# Fitting a nanobody to a DUF1048 protein

A protein surface that mixes greasy side chains with charged ones poses a double problem: a binder must cover the hydrocarbon without stranding a charge away from water. The target here, a DUF1048 domain-containing protein from Paenibacillus, offers such a surface, built from helices and short loops. The binder is a nanobody with three binding loops, CDR1, CDR2 and CDR3.

Target sequence: MTLRDIFEGKKKWRAHVARVKALPREYQTVYAEIQKYLFKAGPAEVTEGNDLLAGILDLFEEGAGMGKGVLEVTGRDVAAFCDDLIKESSL

Starting nanobody: QVQLVESGGGLVQAGGSLRLSCAASGRSIRFYAMGWFRQAQGKEREFVATIKRSGGSTYYTNSVKGRFTISRDDATNTVYLQMNSLKPEDTAIYYCAATFLGSNQILDEESQYNYWGQGTQVTVSS

Computed backbone of the complex, before any changes:
Amino acid sequence: MTLRDIFEGKKKWRAHVARVKALPREYQTVYAEIQKYLFKAGPAEVTEGNDLLAGILDLFEEGAGMGKGVLEVTGRDVAAFCDDLIKESSL
Amino acid sequence: QVQLVESGGGLVQAGGSLRLSCAASGRSIRFYAMGWFRQAQGKEREFVATIKRSGGSTYYTNSVKGRFTISRDDATNTVYLQMNSLKPEDTAIYYCAATFLGSNQILDEESQYNYWGQGTQVTVSS
């Protein structure tokens, strides 16, 4: 691992945080809950966890861009939304 | 941005079977509910079947229930429509569609779907 790799990881994290902050507030709240939930329930592989969060962020940007409420996108049971996605990710 | 490409259409005798495929690219379909719609010549596009995300429940229009089966393979990013006991009235262009909307809605309306394929022709002869 080089210094360039460390700075690129930090740059990617800052870009990710900026995308989350650009979401409507209700989306930010639910995204934070999802991050907490996925850390507790399914952090077996860092790469797989990051891909899942990146996909959820893409989904939230699509929903917000079309004027949908966050629970219209996830469904009313956010934990069930997460559990379904974790099952599809794991072997 | 998800892109959808249908395949598997063709000419088939009444009573026969066809399997349609919908190959997705750009994003994993695990994040989307997927649906099939169809449009017969001179008619409005109508709902056929939907499958909610992550092994979600399926819903069918009444005229195809028991004959058609929607399924998804998220590992290969593909959705299928198995069509059995085909009838001449099943003749149409079949469209694959995707939506990011969640589980509290019956996803049987065209306006609920954000991404669409180009369609594949199914012709059922008597």
């Amino acid at each position: 691992m080089t210094l360039r790799d460390i700075f690129e990881g930090k740059k990617k994290w800052r870009a990710h945080v900026a995308r989350v902050k650009a979401l409507p507030r209700e989306y930010q709240t639910v995204y934070a809950e999802i991050q907490k939930y996925l850390f507790k329930a399914g952090p077996a592989e860092v790469t797989e966890g990051n891909d899942l969060l990146a996909g959820i962020l893409d989904l939230f940007e699509e929903g917000a861009g079309m004027g949908k409420g966050v629970l219209e996108v996830t469904g009313r049971d956010v934990a069930a939304f997460c559990d379904d996605l974790i099952k599809e990710s794991s072997l | 941005q998800v892109q959808l490409v249908e395949s598997g259409g063709g000419l088939v005798q009444a009573g026969g079977s066809l399997r349609l495929s919908c190959a997705a690219s750009g994003r994993s379909i695990r994040f989307y509910a997927m649906g099939w719609f169809r449009q017969a010549q001179g008619k409005e596009r109508e709902f056929v079947a939907t499958i909610k995300r992550s092994g979600g429940s399926t819903y069918y229009t009444n005229s195809v229930k028991g004959r058609f089966t929607i399924s998804r393979d998220d590992a290969t990013n593909t959705v299928y429509l198995q069509m059995n006991s085909l009838k001449p009235e099943d003749t149409a262009i079949y469209y694959c569609a995707a939506t990011f909307l969640g589980s509290n809605q019956i996803l049987d309306e065209e306006s609920q779907y954000n991404y669409w394929g180009q369609g594949t022709q199914v012709t059922v002869s008597s």

Every structure and binding outcome here is predicted, and none is measured. Residues are numbered sequentially along each chain, without an antibody numbering scheme. All replacements are in the binder, and each design is compared with the running best, initially the starting nanobody.

## The edges of the site

Is the design with Ser103→Pro and Asn104→His predicted to bind better than the running best? No, they are on par. In CDR3, Pro103 only grazes the target, as serine did. His104 keeps contact with the target's Arg76, hydrogen-bonds to its backbone and reaches Gly75, yet these additions bring no clear benefit. The starting nanobody stays.

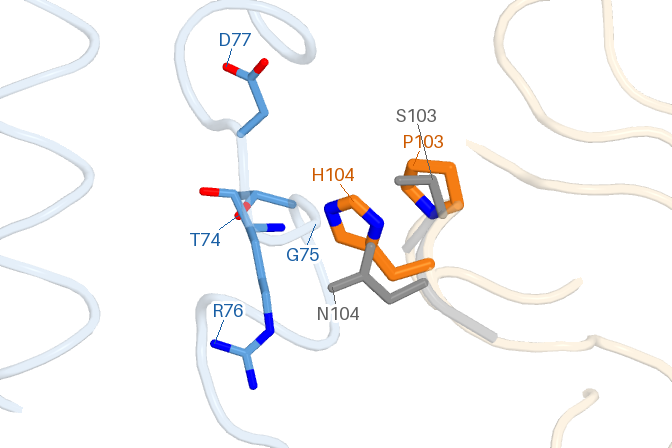
Ser103→Pro and Asn104→His beside the target's Thr74, Gly75 and Arg76, with old side chains gray, new ones orange and target residues blue. The close-ups each come from a single predicted structure, whose polar contacts are dashed; the text counts only contacts that most of the models share.

Do Ser54→Tyr and Asn104→Thr make a better binder? No, a worse one, by prediction. In CDR2, serine touched the target's Asp84, and tyrosine extends to Lys87 and Glu88 as well, while Thr104 lets go of the target's Arg76. Either a bulky ring among charges or the lost contact could be responsible.

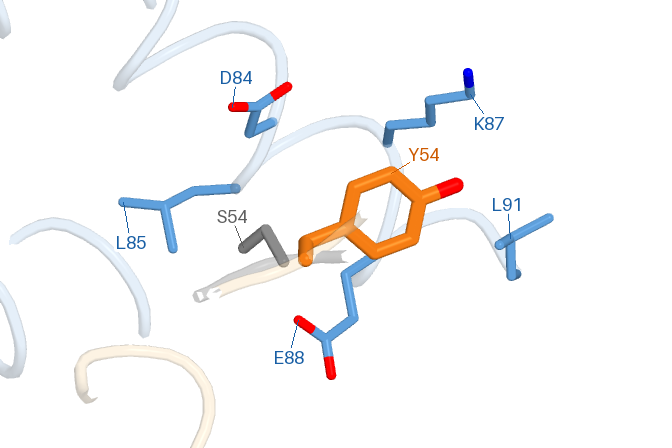
Ser54→Tyr beside the target's Asp84, Lys87 and Glu88.

With Ser54→Gly and Gly55→Arg, is predicted binding tighter or looser? Tighter. Position 54 trades its contact with the target's Asp84 for a backbone hydrogen bond to Glu88. Position 55, which only brushed that glutamate, now lies against the target's Lys87 despite their like charges. Glycine may let the backbone approach more closely, but the credit cannot be divided. Both replacements enter the running best.

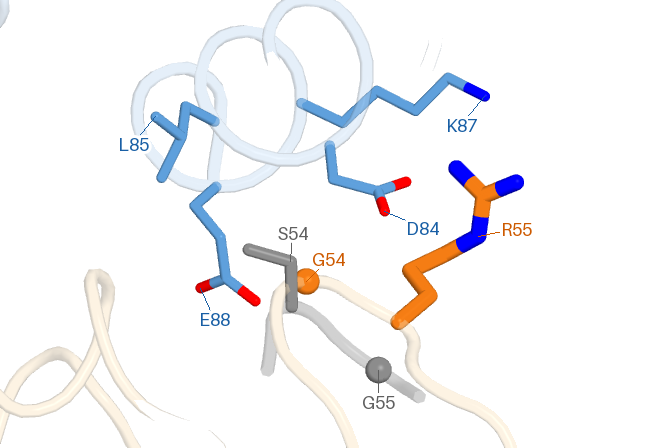
Ser54→Gly and Gly55→Arg near the target's Asp84, Lys87 and Glu88.

Does Arg30→Phe hurt predicted binding? No, it is essentially neutral. This CDR1 arginine formed a salt bridge with the target's Glu45 and a hydrogen bond to the backbone of Leu85. Phenylalanine instead rests against the target's Leu85 and Lys87, so nonpolar contact seems able to stand in for the polar bonds. Arg30 stays.

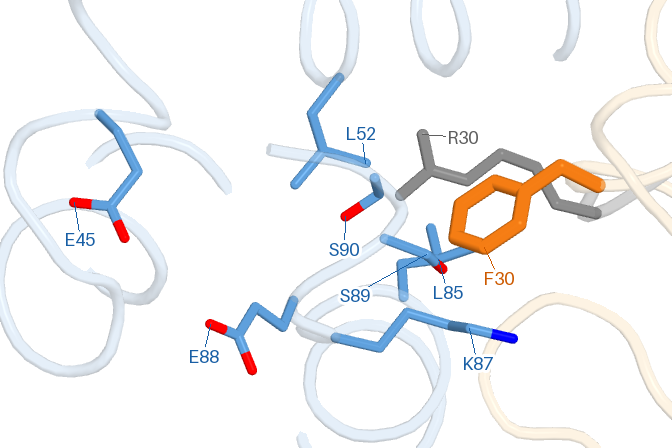
Arg30→Phe among the target's Glu45, Leu85 and Lys87.

Is Gly54→Leu a predicted gain, loss or wash? A loss. Leucine touches the target's Asp84, Leu85 and Glu88, but the backbone hydrogen bond to Glu88 disappears. As with tyrosine earlier, a large side chain adds contact in a poorer design, suggesting that this acidic spot suits a small residue.

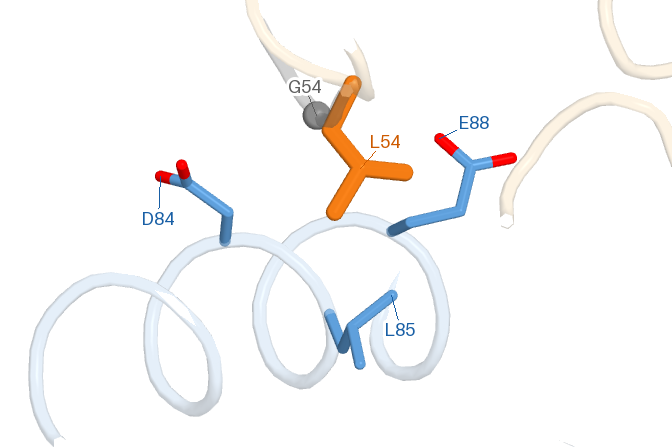
Gly54→Leu against the target's Asp84, Leu85 and Glu88.

Is the Arg30→Asp design expected to outperform the running best? No, it is poorer. Aspartate makes a salt bridge with the target's Lys87 but gives up arginine's bonds to Glu45 and Leu85. Phenylalanine lost those too without harm, so the likelier problem is a negative charge near the target's glutamates, with no ring to supply nonpolar contact.

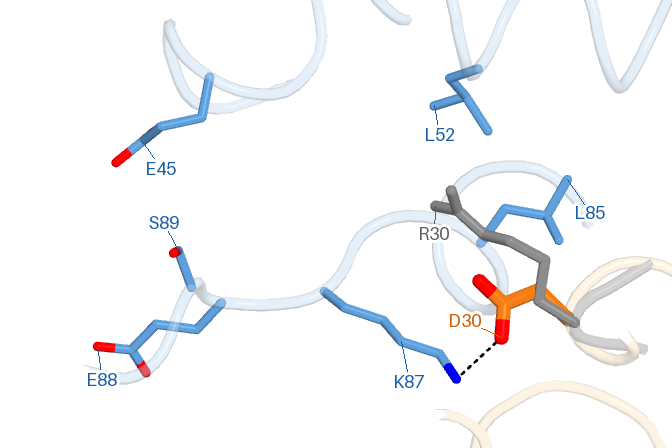
Arg30→Asp near the target's Glu45, Leu85, Lys87 and Glu88.

Does Asn104→Pro improve predicted binding? No, it makes no real difference. In the running best, asparagine only skims the target's Arg76, and proline has no lasting contact. There seems to be little to lose here at this stage, and Asn104 is retained.

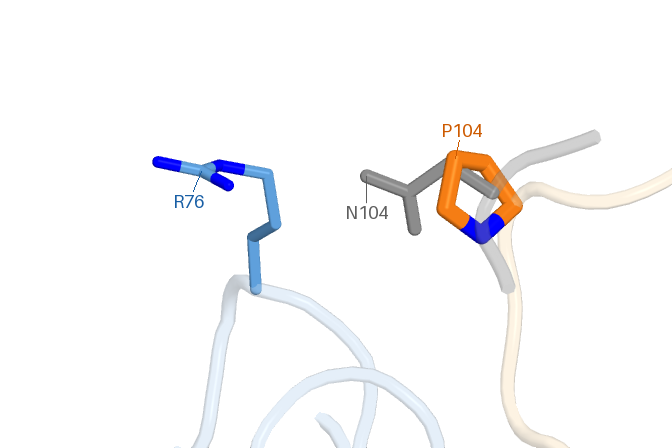
Asn104→Pro near the target's Arg76.

## The hydrophobic face and the backbone beside it

Do Arg55→Ser and Phe100→Trp tighten or loosen predicted binding? They loosen it greatly. Ser55 no longer reaches the target's Lys87. In CDR3, tryptophan covers much the same patch as phenylalanine, including the target's Leu59, Met66 and Val73, but misses Lys68. The binder's Leu101 also loses that lysine, and its Gly102 loses a backbone hydrogen bond to the target's Glu72. The larger ring may be displacing the loop, though serine could share the blame.

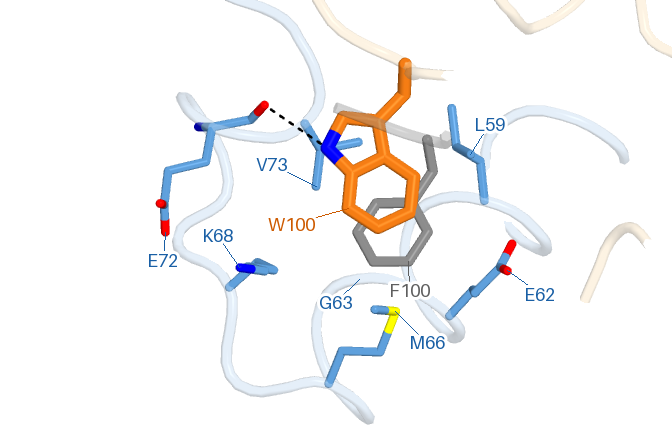
Phe100→Trp among the target's Leu59, Glu62, Met66, Lys68 and Val73.

Is Phe31→Val expected to harm binding? Yes, severely. This CDR1 ring lies across the target's Leu52, Gly55 and Leu85. Valine keeps the latter two and picks up Leu59, but does not reach Leu52. A glycine in a helix leaves a hollow between larger neighbors, which a broad ring probably fills better than a short, branched side chain.

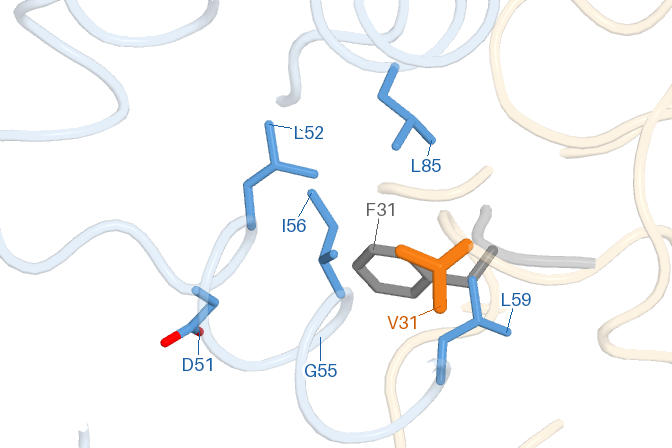
Phe31→Val beside the target's Leu52, Gly55, Leu59 and Leu85.

Taken together, are Ala33→Val, Phe100→Met and Ser103→Pro a gain, a loss or a wash? A predicted gain. Position 33 makes no persistent target contact with either residue. Methionine keeps only the target's Glu62, Gly63 and Met66 from phenylalanine's footprint, while proline newly meets the target's Gly75. The binder's Tyr32 also reaches the target's Leu59. A slimmer residue at 100 and a stiffer loop could both help, but neither is isolated. All three are carried forward.

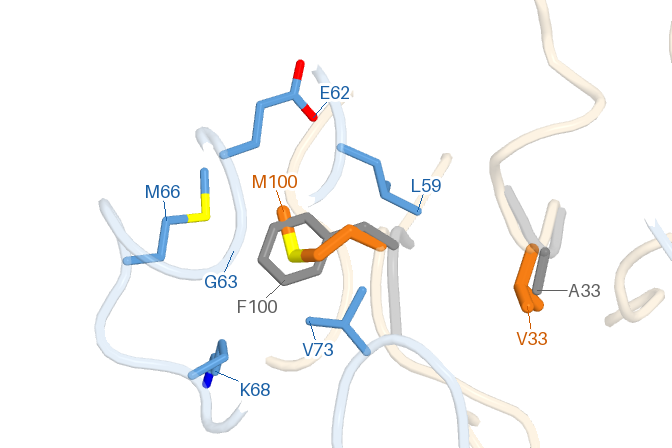
Phe100→Met and Ala33→Val, shown with the target's Leu59, Glu62, Gly63 and Met66.

Would Gly102→Ile give a better binder than the running best? No, the prediction is poorer. Glycine pairs its backbone with those of the target's Glu72 and Val73. Isoleucine keeps only the Glu72 bond, and the binder's Asn104 loses its hold on the target's Arg76. This close pairing probably depends on glycine's small size or flexibility.

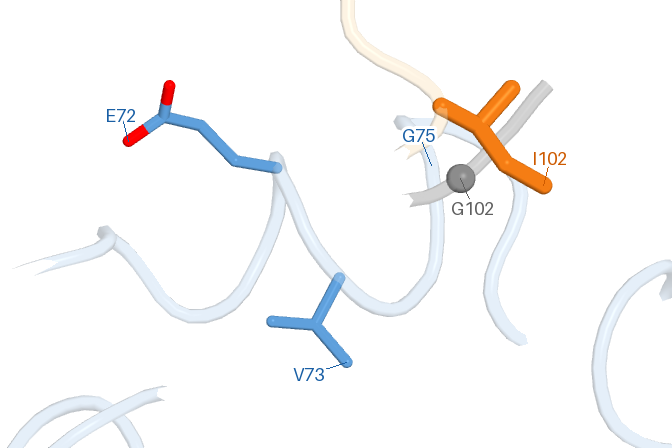
Gly102→Ile alongside the target's Glu72, Val73 and Gly75.

Does Tyr32→Leu make the binder better? No, it is predicted to be worse. This CDR1 tyrosine leans on the target's Leu59 and hydrogen-bonds to Glu62, matching a greasy neighbor and a charged one at once. Leucine has no hydroxyl to offer and makes only glancing contact with Leu59.

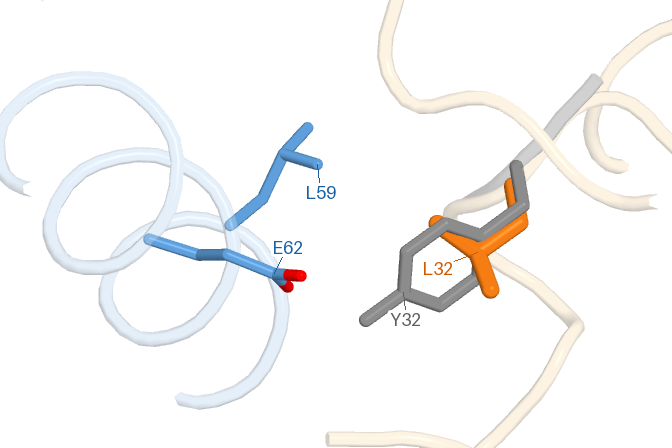
Tyr32→Leu near the target's Leu59 and Glu62.

Is the Met100→Val design a tighter or a looser binder? Tighter, in the prediction. Valine keeps the target's Met66, leaves Glu62 and Gly63, and gains Leu59. A compact hydrocarbon now meets hydrophobic partners, perhaps with less crowding of the glutamate. The binder's Arg30 also gains a hydrogen bond to the target's Ser89. This design becomes the running best.

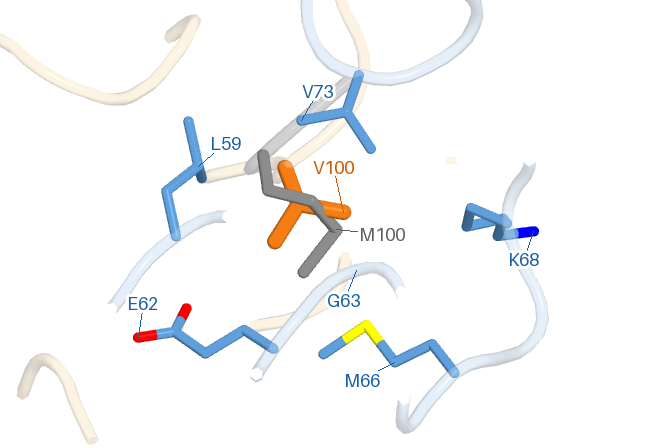
Met100→Val among the target's Leu59, Glu62, Gly63 and Met66.

Do Phe31→Val, Arg53→Glu and Asn104→Gln together hurt predicted binding? Yes, it suffers badly, and the binder shifts on the target. Val31 loses the target's Leu52 and Ile56. Glu53 still touches the target's Phe81 but lacks arginine's hydrogen bond to the Val73 backbone. Gln104 drops the bonds that asparagine now makes to the target's backbone at Leu71 and Arg76. Phe31→Val was very costly alone, so the other two cannot be judged from this result.

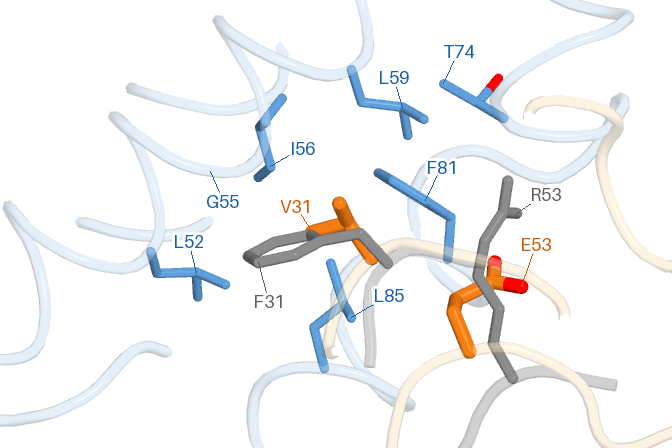
Phe31→Val and Arg53→Glu near the target's Leu52, Ile56, Phe81 and Leu85.

## Around the target's Glu62 and Glu72

Are Tyr32→Ser and Pro103→Gln a gain, a loss or a wash? A predicted loss. Serine has a hydroxyl but apparently lacks the reach, and both Leu59 and Glu62 on the target slip away. Gln103 exchanges proline's contact with the target's Gly75 for contact and a backbone hydrogen bond with Glu72. The loss of tyrosine is a plausible cause, though it is not isolated here.

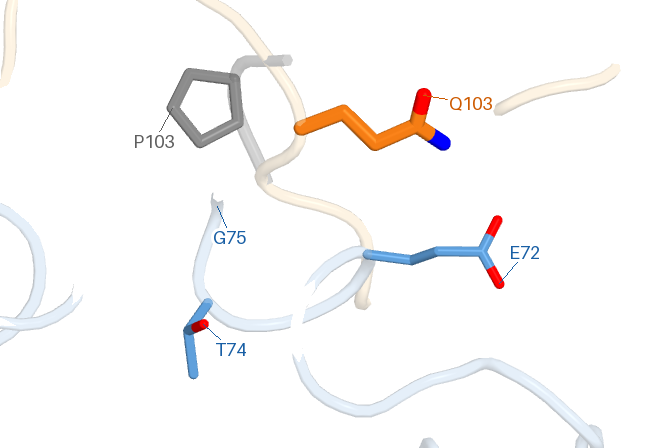
Pro103→Gln beside the target's Glu72, Thr74 and Gly75.

Is a design with Tyr32→Trp, Leu101→Met and Tyr115→Trp predicted to beat the running best? No, it binds less well. Both tryptophans touch the target's Glu62, but neither reproduces the hydrogen bond that tyrosine made to it. Trp32 also loses the target's Leu59, while Met101 keeps Lys68 and loses Glu72. Covering a carboxylate while removing its partners is probably costly, although the three effects cannot be separated.

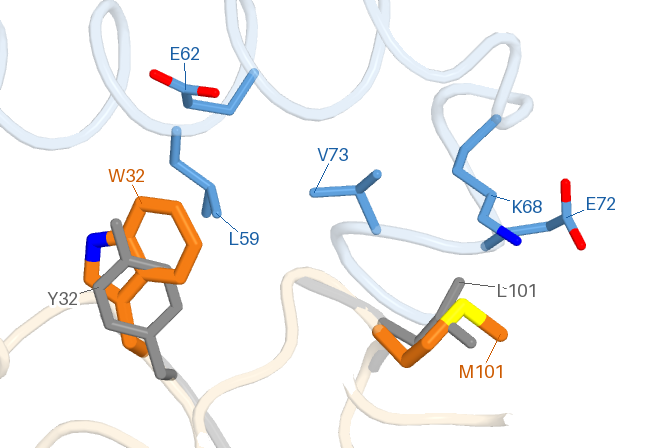
Leu101→Met and Tyr32→Trp with the target's Leu59, Glu62, Lys68 and Glu72.

Does Tyr32→Met strengthen predicted binding? No, it weakens it. Methionine merely brushes the target's Glu62, keeping neither tyrosine's hydrogen bond nor its contact with Leu59. The binder's Arg27 also loses its salt bridge to the target's Asp58. Length and flexibility seem a poor substitute for a ring tipped with a hydroxyl.

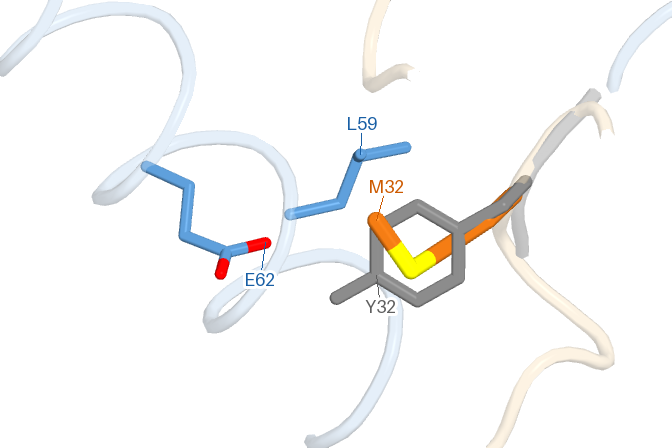
Tyr32→Met beside the target's Leu59 and Glu62.

With Tyr32→Asn, is binding expected to be tighter or looser? Looser. Asparagine can donate hydrogen bonds, yet it makes none to the target's Glu62 and hardly meets Leu59. The binder's Arg27 again parts from the target's Asp58. Polarity alone appears insufficient without tyrosine's reach and shape.

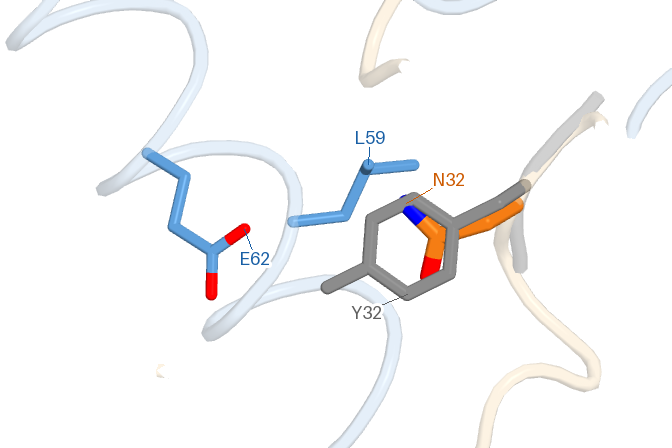
Tyr32→Asn close to the target's Leu59 and Glu62.

Do Val33→Ala, Val100→Phe and Gly102→Asn hurt predicted binding? Yes, by a wide margin. Position 33 remains off the target. Phenylalanine spreads beyond valine's footprint onto the target's Glu62, Gly63 and Val73, and the binder's Tyr32 loses the target's Leu59. Asn102 gains contacts with the target's Thr74 and Gly75 but, like isoleucine, forfeits the backbone bond to Val73. Added bulk at 100 and 102 fits the earlier results as an explanation, without showing which matters more.

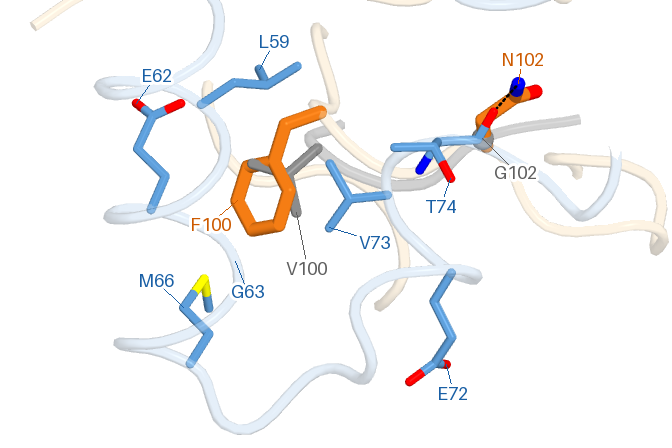
Val100→Phe and Gly102→Asn with the target's Leu59, Glu62, Met66, Val73 and Thr74.

## The whole interface

The best design overall carries Ala33→Val, Ser54→Gly, Gly55→Arg, Phe100→Val and Ser103→Pro. It is predicted to bind far better than the starting nanobody, and its interface is modelled with confidence.

Final nanobody: QVQLVESGGGLVQAGGSLRLSCAASGRSIRFYVMGWFRQAQGKEREFVATIKRGRGSTYYTNSVKGRFTISRDDATNTVYLQMNSLKPEDTAIYYCAATVLGPNQILDEESQYNYWGQGTQVTVSS

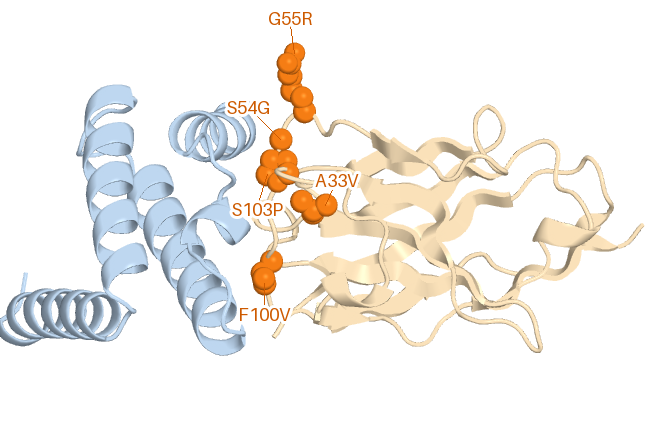
The final complex, with the target pale blue, the binder pale orange and side chains that differ from the start as orange spheres.

The predictions favor two aromatic anchors in the binder's CDR1. Phe31 lies over the target's Leu52, Gly55, Ile56 and Leu85, while Tyr32 joins contact with the target's Leu59 to a hydrogen bond with Glu62. The binder's Arg27 and Tyr115 also partner that glutamate, though neither is tested alone.

In CDR3, they favor a compact hydrophobic residue at 100, against the target's Leu59 and Met66, and glycine at 102 for backbone pairing with the target's Glu72 and Val73. In CDR2, they favor glycine at 54, adopted together with Arg55. The binder's positions 30 and 104 appear more tolerant, and its Val33 and Pro103 belong to a successful combination without proven individual benefit.

The changes to avoid, on these predictions, are shrinking Phe31, replacing Tyr32, putting an acid at 30, and adding bulk at 54, 100 or 102. Extra contact seems worth little here when it costs a well-placed hydrogen bond.